# Side-chain changes in a minibinder against endoribonuclease YbeY

The target was the endoribonuclease YbeY from a candidate division WOR-3 bacterium. Its site comprised several strands, an adjoining loop and a helical face bearing arginines and a phenylalanine.

Target sequence: MKIRVIEYGKVKLSPTFKKRIKNLLESLLRKENHRLEELNVIFTTDNRVKRINKTFLGKNKPTDVLSFNLDAVGEIYISVDTARKKAKEYGFDAEYEMARYCIHGLLHIIGYDHKDKSKASLMEKKEEEYLALWRNS

Starting 68-residue binder: MRLKAELEFIYDPEDGSYYAAAELIEEKDKNNPKKDPLIHITKDKNEALEALAELGERLKKVIEKKLQ

This is the structural model for those sequences.
């Protein structure tokens, strides 16, 4: 199983952050007992995420995270711009917000969703569990 | 069950990005089709073409599993 953390476009992440994300997502997959051959986590701009959303999903609106999967390969696209804006707006750490997007995206790939209240509550509980791992890493 | 396999190569001239994308659609529920493409994005045309070939092989594997 290979996890790649990729910067696409005019975005820059610290090497420490990239290593922490890899470790977090490896732990998540292990705890959920889920197997992927490959996971690509792409950090990019609002513009790029919006264009991917429009091009492949037919939605013309900004979004913070997109996740995709085919068989045993997963992809997560993260808007660094959105994470930084929300961090500034709410007083959060931007790296914490990006970690939250990665967790959210991977939980979707594994099969969690928020289609009803019960599923949404479970997914939120899992998100908080893995955010606690991030805080203590 | 009807399976539809899509393989796309897209060039975006706005920033020079190439996309190689693959999707397998099961048409069991026409009211809520799930679109979940696997996408490889790059600025390198040759890398995108290689990704397109690799995605095609992955679609083959998934189809073989579903129809066994």
């Amino acid at each position: 199983m290979k996890i790649r953390v990729i910067e696409y476009g005019k975005v820059k992440l610290s090497p420490t952050f990239k290593k922490r994300i890899k470790n977090l997502l490896e732990s998540l997959l292990r705890k959920e007992n889920h197997r992927l051959e490959e996971l690509n986590v792409i950090f990019t701009t609002d513009n790029r995420v919006k264009r991917i959303n429009k091009t492949f999903l037919g939605k013309n609106k900004p979004t913070d995270v997109l996740s995709f999967n085919l068989d045993a390969v997963g992809e997560i696209y993260i808007s660094v711009d959105t994470a930084r804006k929300k961090a500034k707006e709410y007083g959060f750490d931007a790296e914490y917000e990006m970690a939250r997007y990665c967790i959210h995206g991977l939980l979707h790939i594994i099969g969690y969703d928020h289609k009803d209240k019960s599923k949404a509550s479970l997914m939120e509980k899992k998100e908080e569990e893995y955010l606690a791992l991030w805080r203590n890493s | 069950m009807r399976l539809k396999a899509e393989l796309e190569f897209i060039y975006d001239p706005e920033d020079g990005s190439y996309y190689a994308a693959a999707e397998l659609i099961e048409e069991k529920d026409k009211n809520n089709p799930k679109k979940d493409p696997l996408i490889h994005i790059t600025k390198d045309k040759n890398e995108a073409l290689e990704a397109l070939a690799e995605l095609g092989e992955r679609l083959k594997k998934v189809i073989e599993k579903k129809l066994q």

Initially, binder strand 3 paired with the backbone of target E75 and Y77. Binder D12, E14 and D15 faced target R48 and R51, several nonpolar side chains surrounded target F56, and the binder's helix covered target L70. All structures and outcomes here reflect a computational model's reading of the interface, and none was measured in a laboratory.

Each variant was made from, and compared with, the baseline, meaning the best design up to that point. Residues belong to the binder unless marked as the target's.

## 1. A21G

The A21G variant was predicted to bind more weakly and was set aside. In strand 2, A21 had rested against target F56, whereas the glycine variant could not be placed reliably. Losing the methyl group may have both thinned this packing and loosened the strand.

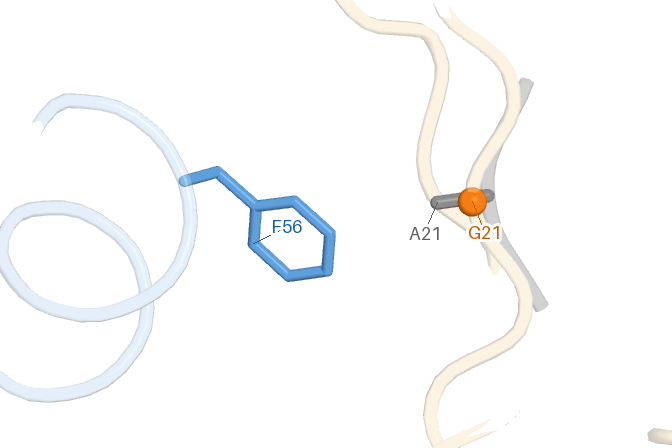
A21G beside target F56, with the old side chain gray, the new one orange and target residues blue. The close-ups each come from a single predicted structure, whose polar contacts are dashed; the text goes by what most predictions agree on, which may be fewer bonds.

## 2. I41A/K65E

Together, I41A/K65E weakened predicted binding, and the baseline stood. I41 in strand 3 had contacted target Y8, R48 and Y77, while K65 in the helix had formed a salt bridge with target D71. No dependable complex emerged. A cavity at position 41, repulsion at position 65, or both could have been responsible.

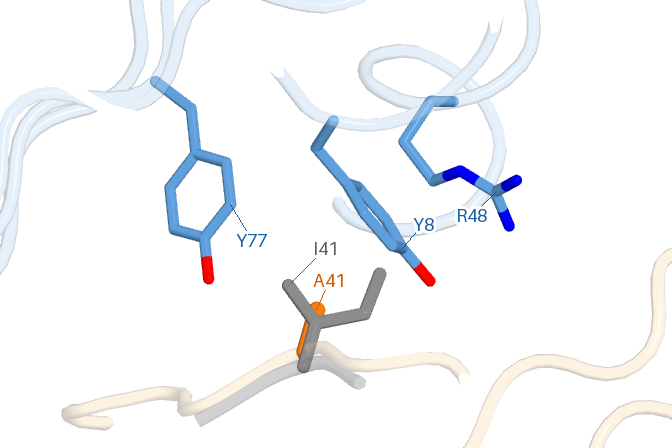
I41A with target Y8, R48 and Y77.

## 3. E8D/D12K

With E8D/D12K, the binder was predicted to bind much more weakly, so neither change was kept. In strand 1, E8 had only grazed target F56, but D12 had formed salt bridges with target R48 and R51. A lysine facing these arginines was the likelier problem, although the changes were not separated and the variant's placement was uncertain.

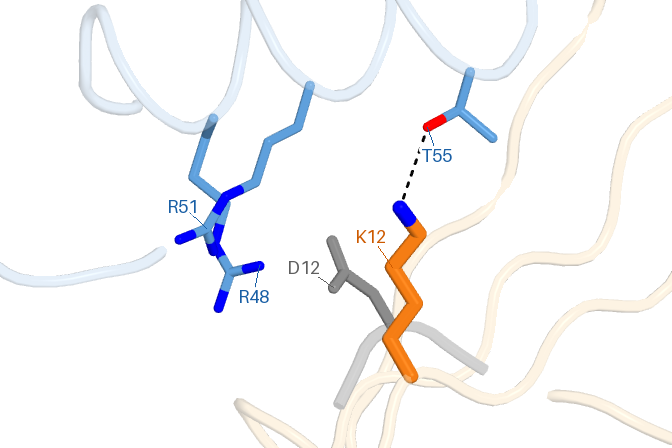
D12K near target R48, R51 and T55.

## 4. P37G

P37G was predicted to bind more tightly and became the baseline. The strand 3 proline had lain against target F56 and F68; glycine instead made a backbone-to-backbone hydrogen bond with target N69. D12 also gained packing against target R51. Proline lacks an amide hydrogen and restricts the chain, so its removal plausibly improved strand pairing.

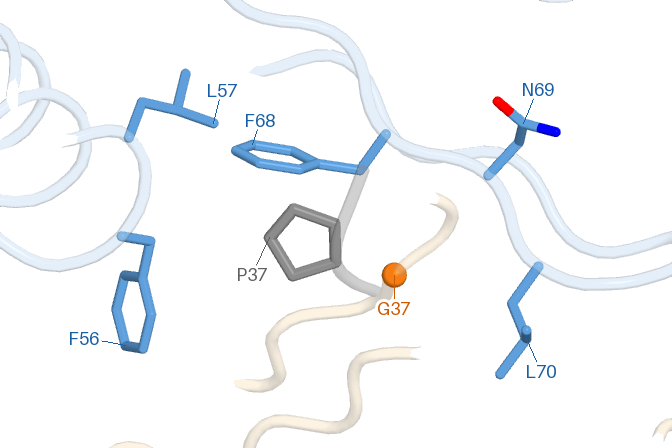
P37G among target F56, F68, N69 and L70.

## 5. L38F

Predicted binding fell sharply with L38F, which was discarded. L38 in strand 3 had nestled among target N69, L70, V73 and E75. The variant yielded no trustworthy arrangement, perhaps because a rigid aromatic ring could not fit the space that held leucine.

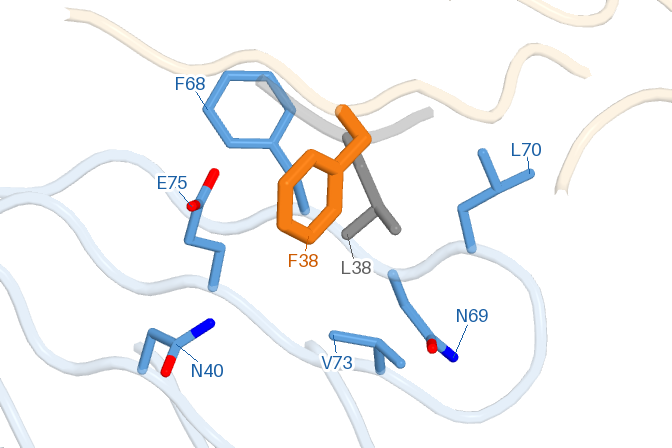
L38F with target N69, L70, V73 and E75.

## 6. I41M

I41M left predicted binding about the same and was not adopted. Isoleucine had touched target Y8 and R48, while methionine reached target Y8, I52 and Y77. Nearby, D15 gained packing against target R48, and Y19 shifted its packing from target R48 to I52. The flexible side chain seemed to redistribute contacts without net benefit.

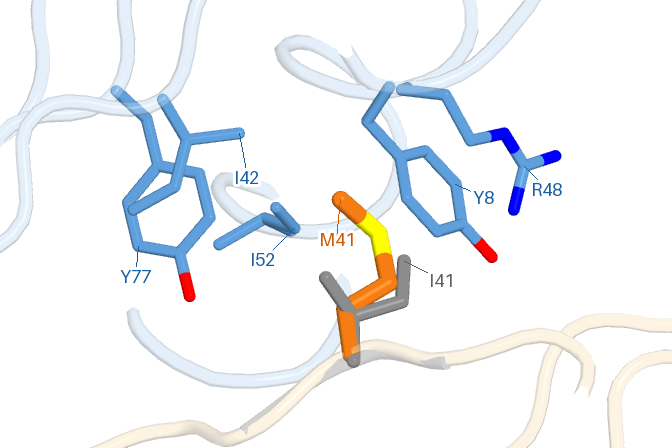
I41M surrounded by target Y8, R48, I52 and Y77.

## 7. R58K

The R58K variant was predicted to bind about as tightly as the baseline, which was retained. From the helix, R58 had formed salt bridges with target E37 and D71 and leaned on target V73. Lysine merely brushed target L70, D71 and V73, and V62 lost its contact with target L70. Those salt bridges apparently contributed little overall.

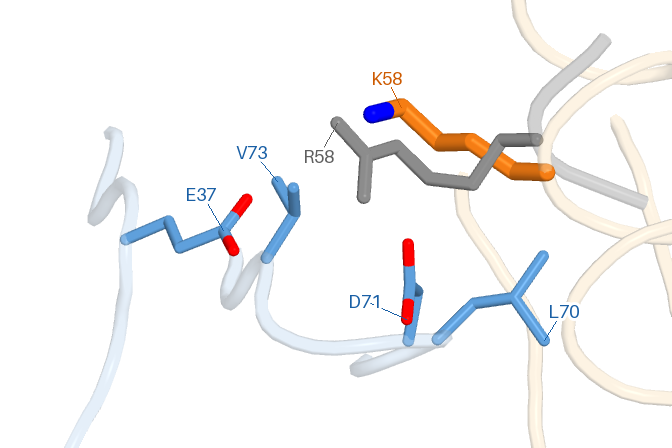
R58K near target E37, L70, D71 and V73.

## 8. L24Y

No appreciable shift in predicted binding followed L24Y, and leucine stayed. L24 in strand 2 had packed against target L70, which tyrosine scarcely reached. E54 also came close to the similarly charged target E38. The contacts did not explain why these differences were tolerated.

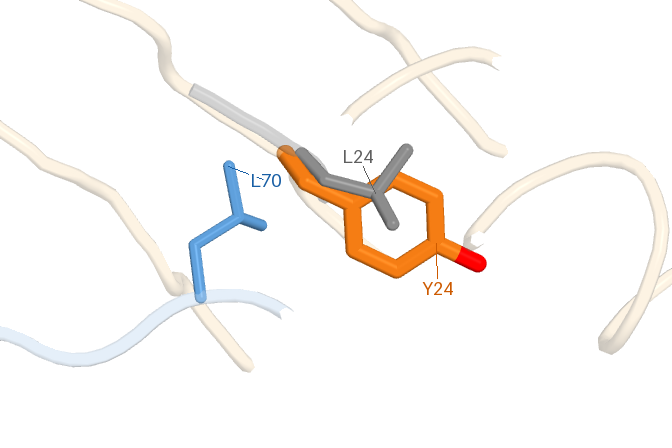
L24Y beside target L70.

## 9. D15Q

D15Q was predicted to bind more weakly and was dropped. The loop aspartate's salt bridge with target R48 became a hydrogen bond, with added packing against target R51. Target R48 also lost its salt bridge with D12 and its packing with Y19 and I41. New contacts from S17 to target R48 and I41 to target I52 apparently could not compensate, suggesting that this arginine-rich patch favored a negative charge at position 15.

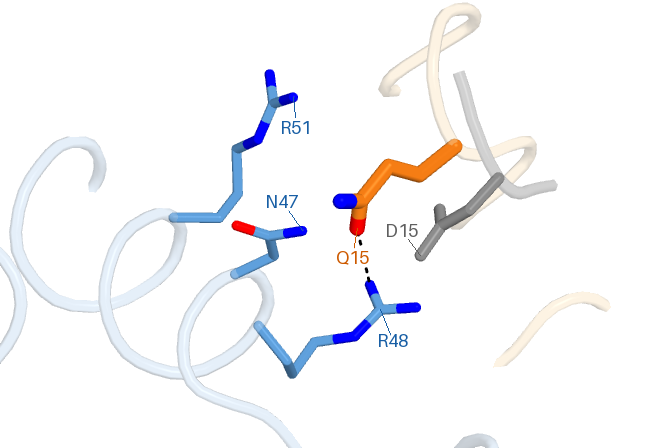
D15Q with target N47, R48 and R51.

## 10. R58Y

Tighter binding was predicted for R58Y, which joined P37G in the baseline. Tyrosine gave up arginine's salt bridges but hydrogen-bonded to the backbone of target L70 and A72 and lay against target L70 and V73. A ring with a polar tip probably suited this nonpolar patch and its exposed backbone better than arginine or lysine. The gain came even though target R48 lost its D12 salt bridge and Y19 contacts and had the positive K43 nearby.

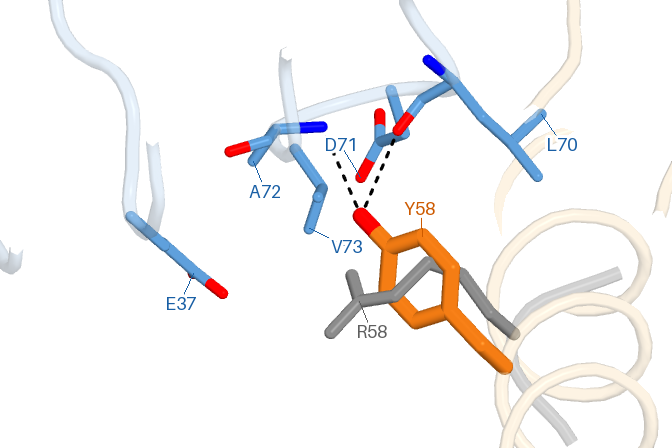
R58Y alongside target L70, D71, A72 and V73.

## 11. E8D/V62A

The E8D/V62A pair was predicted to bind more weakly and was not retained. Position 8 remained marginal to target F56. In the helix, V62 had contacted target L70 and D71, but alanine reached only the latter. Y58 lost both hydrogen bonds to the target backbone, although I41 gained contact with target I52 and L59 with target L70. Valine may have helped seat Y58, but its effect was not isolated.

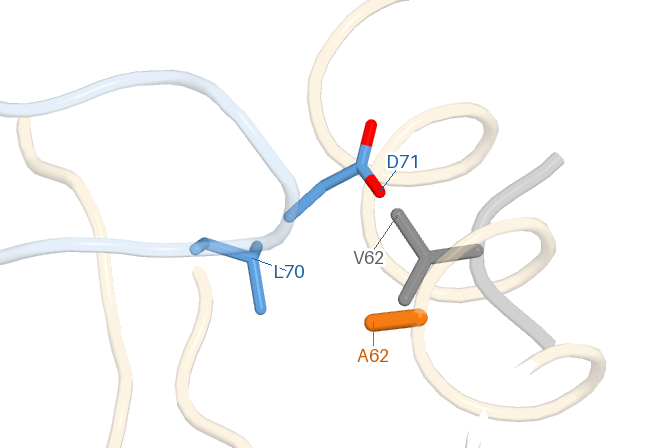
V62A next to target L70 and D71.

## 12. E14L/I41W

Much weaker binding was predicted for E14L/I41W, leaving the baseline unchanged. Leucine in the loop forfeited E14's salt bridge with target R51. Tryptophan kept contact with target Y8 and added target R48, to which Y19 regained a hydrogen bond, but S17 and K43 lost their contacts with target Y8. The missing charge, crowding by the large ring, or both could account for the decline.

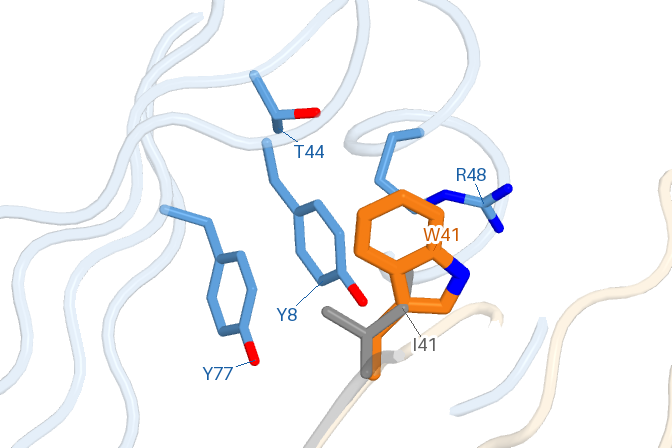
I41W among target Y8, T44, R48 and Y77.

## 13. Y19I

Y19I was predicted to bind far more weakly and was rejected. Y19 in strand 2 had sat against target F56, and the isoleucine variant had no well-defined position on the target. A shorter, branched side chain probably could not reproduce the ring's reach and flat surface.

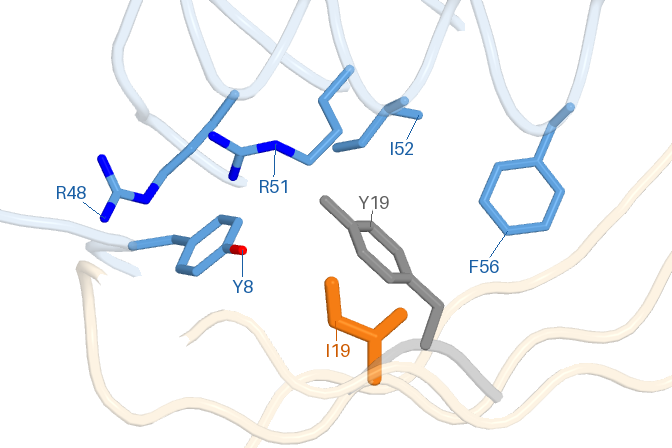
Y19I with target Y8, R48, I52 and F56.

## 14. I39L/K43L

Combining I39L/K43L weakened predicted binding, and both were set aside. Position 39 kept its backbone hydrogen bonds with target E75 and Y77 and its contact with target F56, but exchanged packing against target F68 for I52 and Y77. In the loop, L43 removed a like charge near target R48 yet largely withdrew from target Y8. E14 gained packing against target R51. Either lost contact might have outweighed these gains.

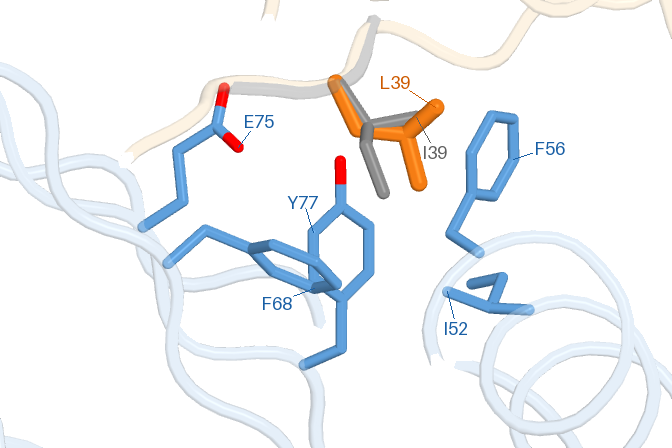
I39L amid target I52, F56, F68, E75 and Y77.

## 15. E23M/I41M

The E23M/I41M variant was predicted to bind more tightly, and both changes entered the baseline. E23 in strand 2 had lacked a consistent partner, whereas M23 met target F56 and F68. M41 extended its position's contacts from target Y8 to R48 and I52 as well. Target R48 regained its D12 salt bridge and Y19 hydrogen bond and no longer had K43's charge close by. K35 hydrogen-bonded to the backbone of target F56, while D36 lost contact with target L70.

Because I41M alone had been neutral, burying M23 against the aromatic pair was a plausible explanation. That comparison used an earlier baseline, however, so both methionines may have contributed.

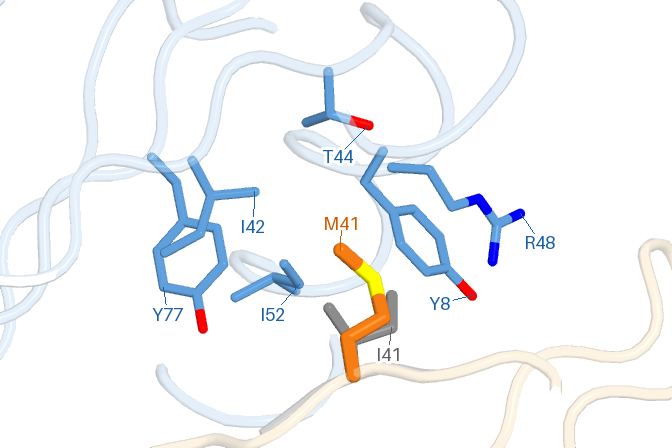
I41M with target Y8, R48, I52 and Y77.

## 16. P33I/T42S

Predicted binding was essentially unaltered by P33I/T42S, which was not carried forward. Neither residue at loop position 33 engaged the target steadily, and both at strand position 42 only skimmed target Y8. The D12 and Y19 bonds to target R48 and K43's packing against target Y8 were lost, and K43 approached target R48, all without evident cost.

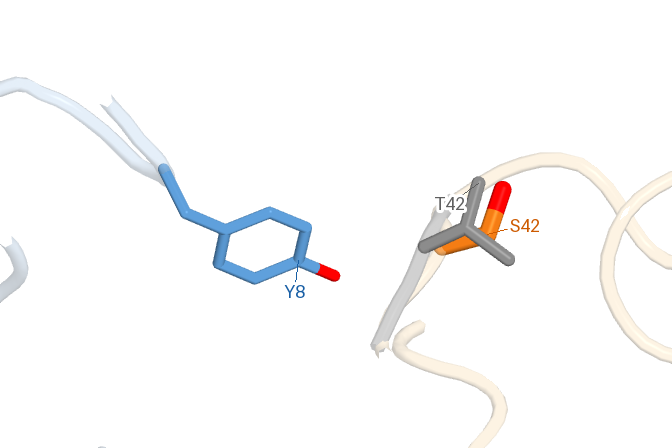
T42S beside target Y8.

## Final design and target preferences

The best design was variant 15, carrying E23M/P37G/I41M/R58Y. It was predicted to bind far more tightly than the starting binder, with a confidently modelled interface.

Final sequence: MRLKAELEFIYDPEDGSYYAAAMLIEEKDKNNPKKDGLIHMTKDKNEALEALAELGEYLKKVIEKKLQ

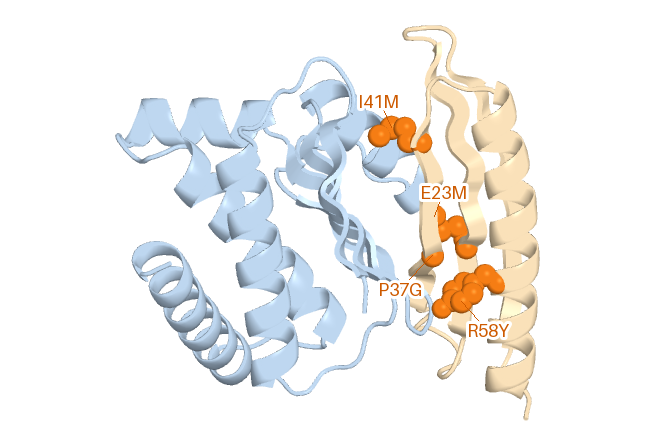
The final complex, with the target pale blue, the binder pale orange and side chains differing from the start as orange spheres.

The predictions favored a strand that paired with the target backbone through G37 and I39, with leucine between them. Around target F56 and F68 they favored nonpolar cover from I10, A21, M23, I39 and the aromatic Y19. Target R48 and R51 were best matched by the acidic D12, E14 and D15, while position 41 accommodated isoleucine or methionine against target Y8. Near target L70, tyrosine was preferred to a positive charge at position 58, with V62 alongside.

The predictions argued against glycine at 21, phenylalanine at 38, isoleucine at 19 and glutamine at 15. Less certainly, because the evidence came from paired changes, they disfavored removing the acids at 12 or 14, very small or bulky residues at 41, leucine at 39 or 43, alanine at 62 and an acid at 65 facing target D71.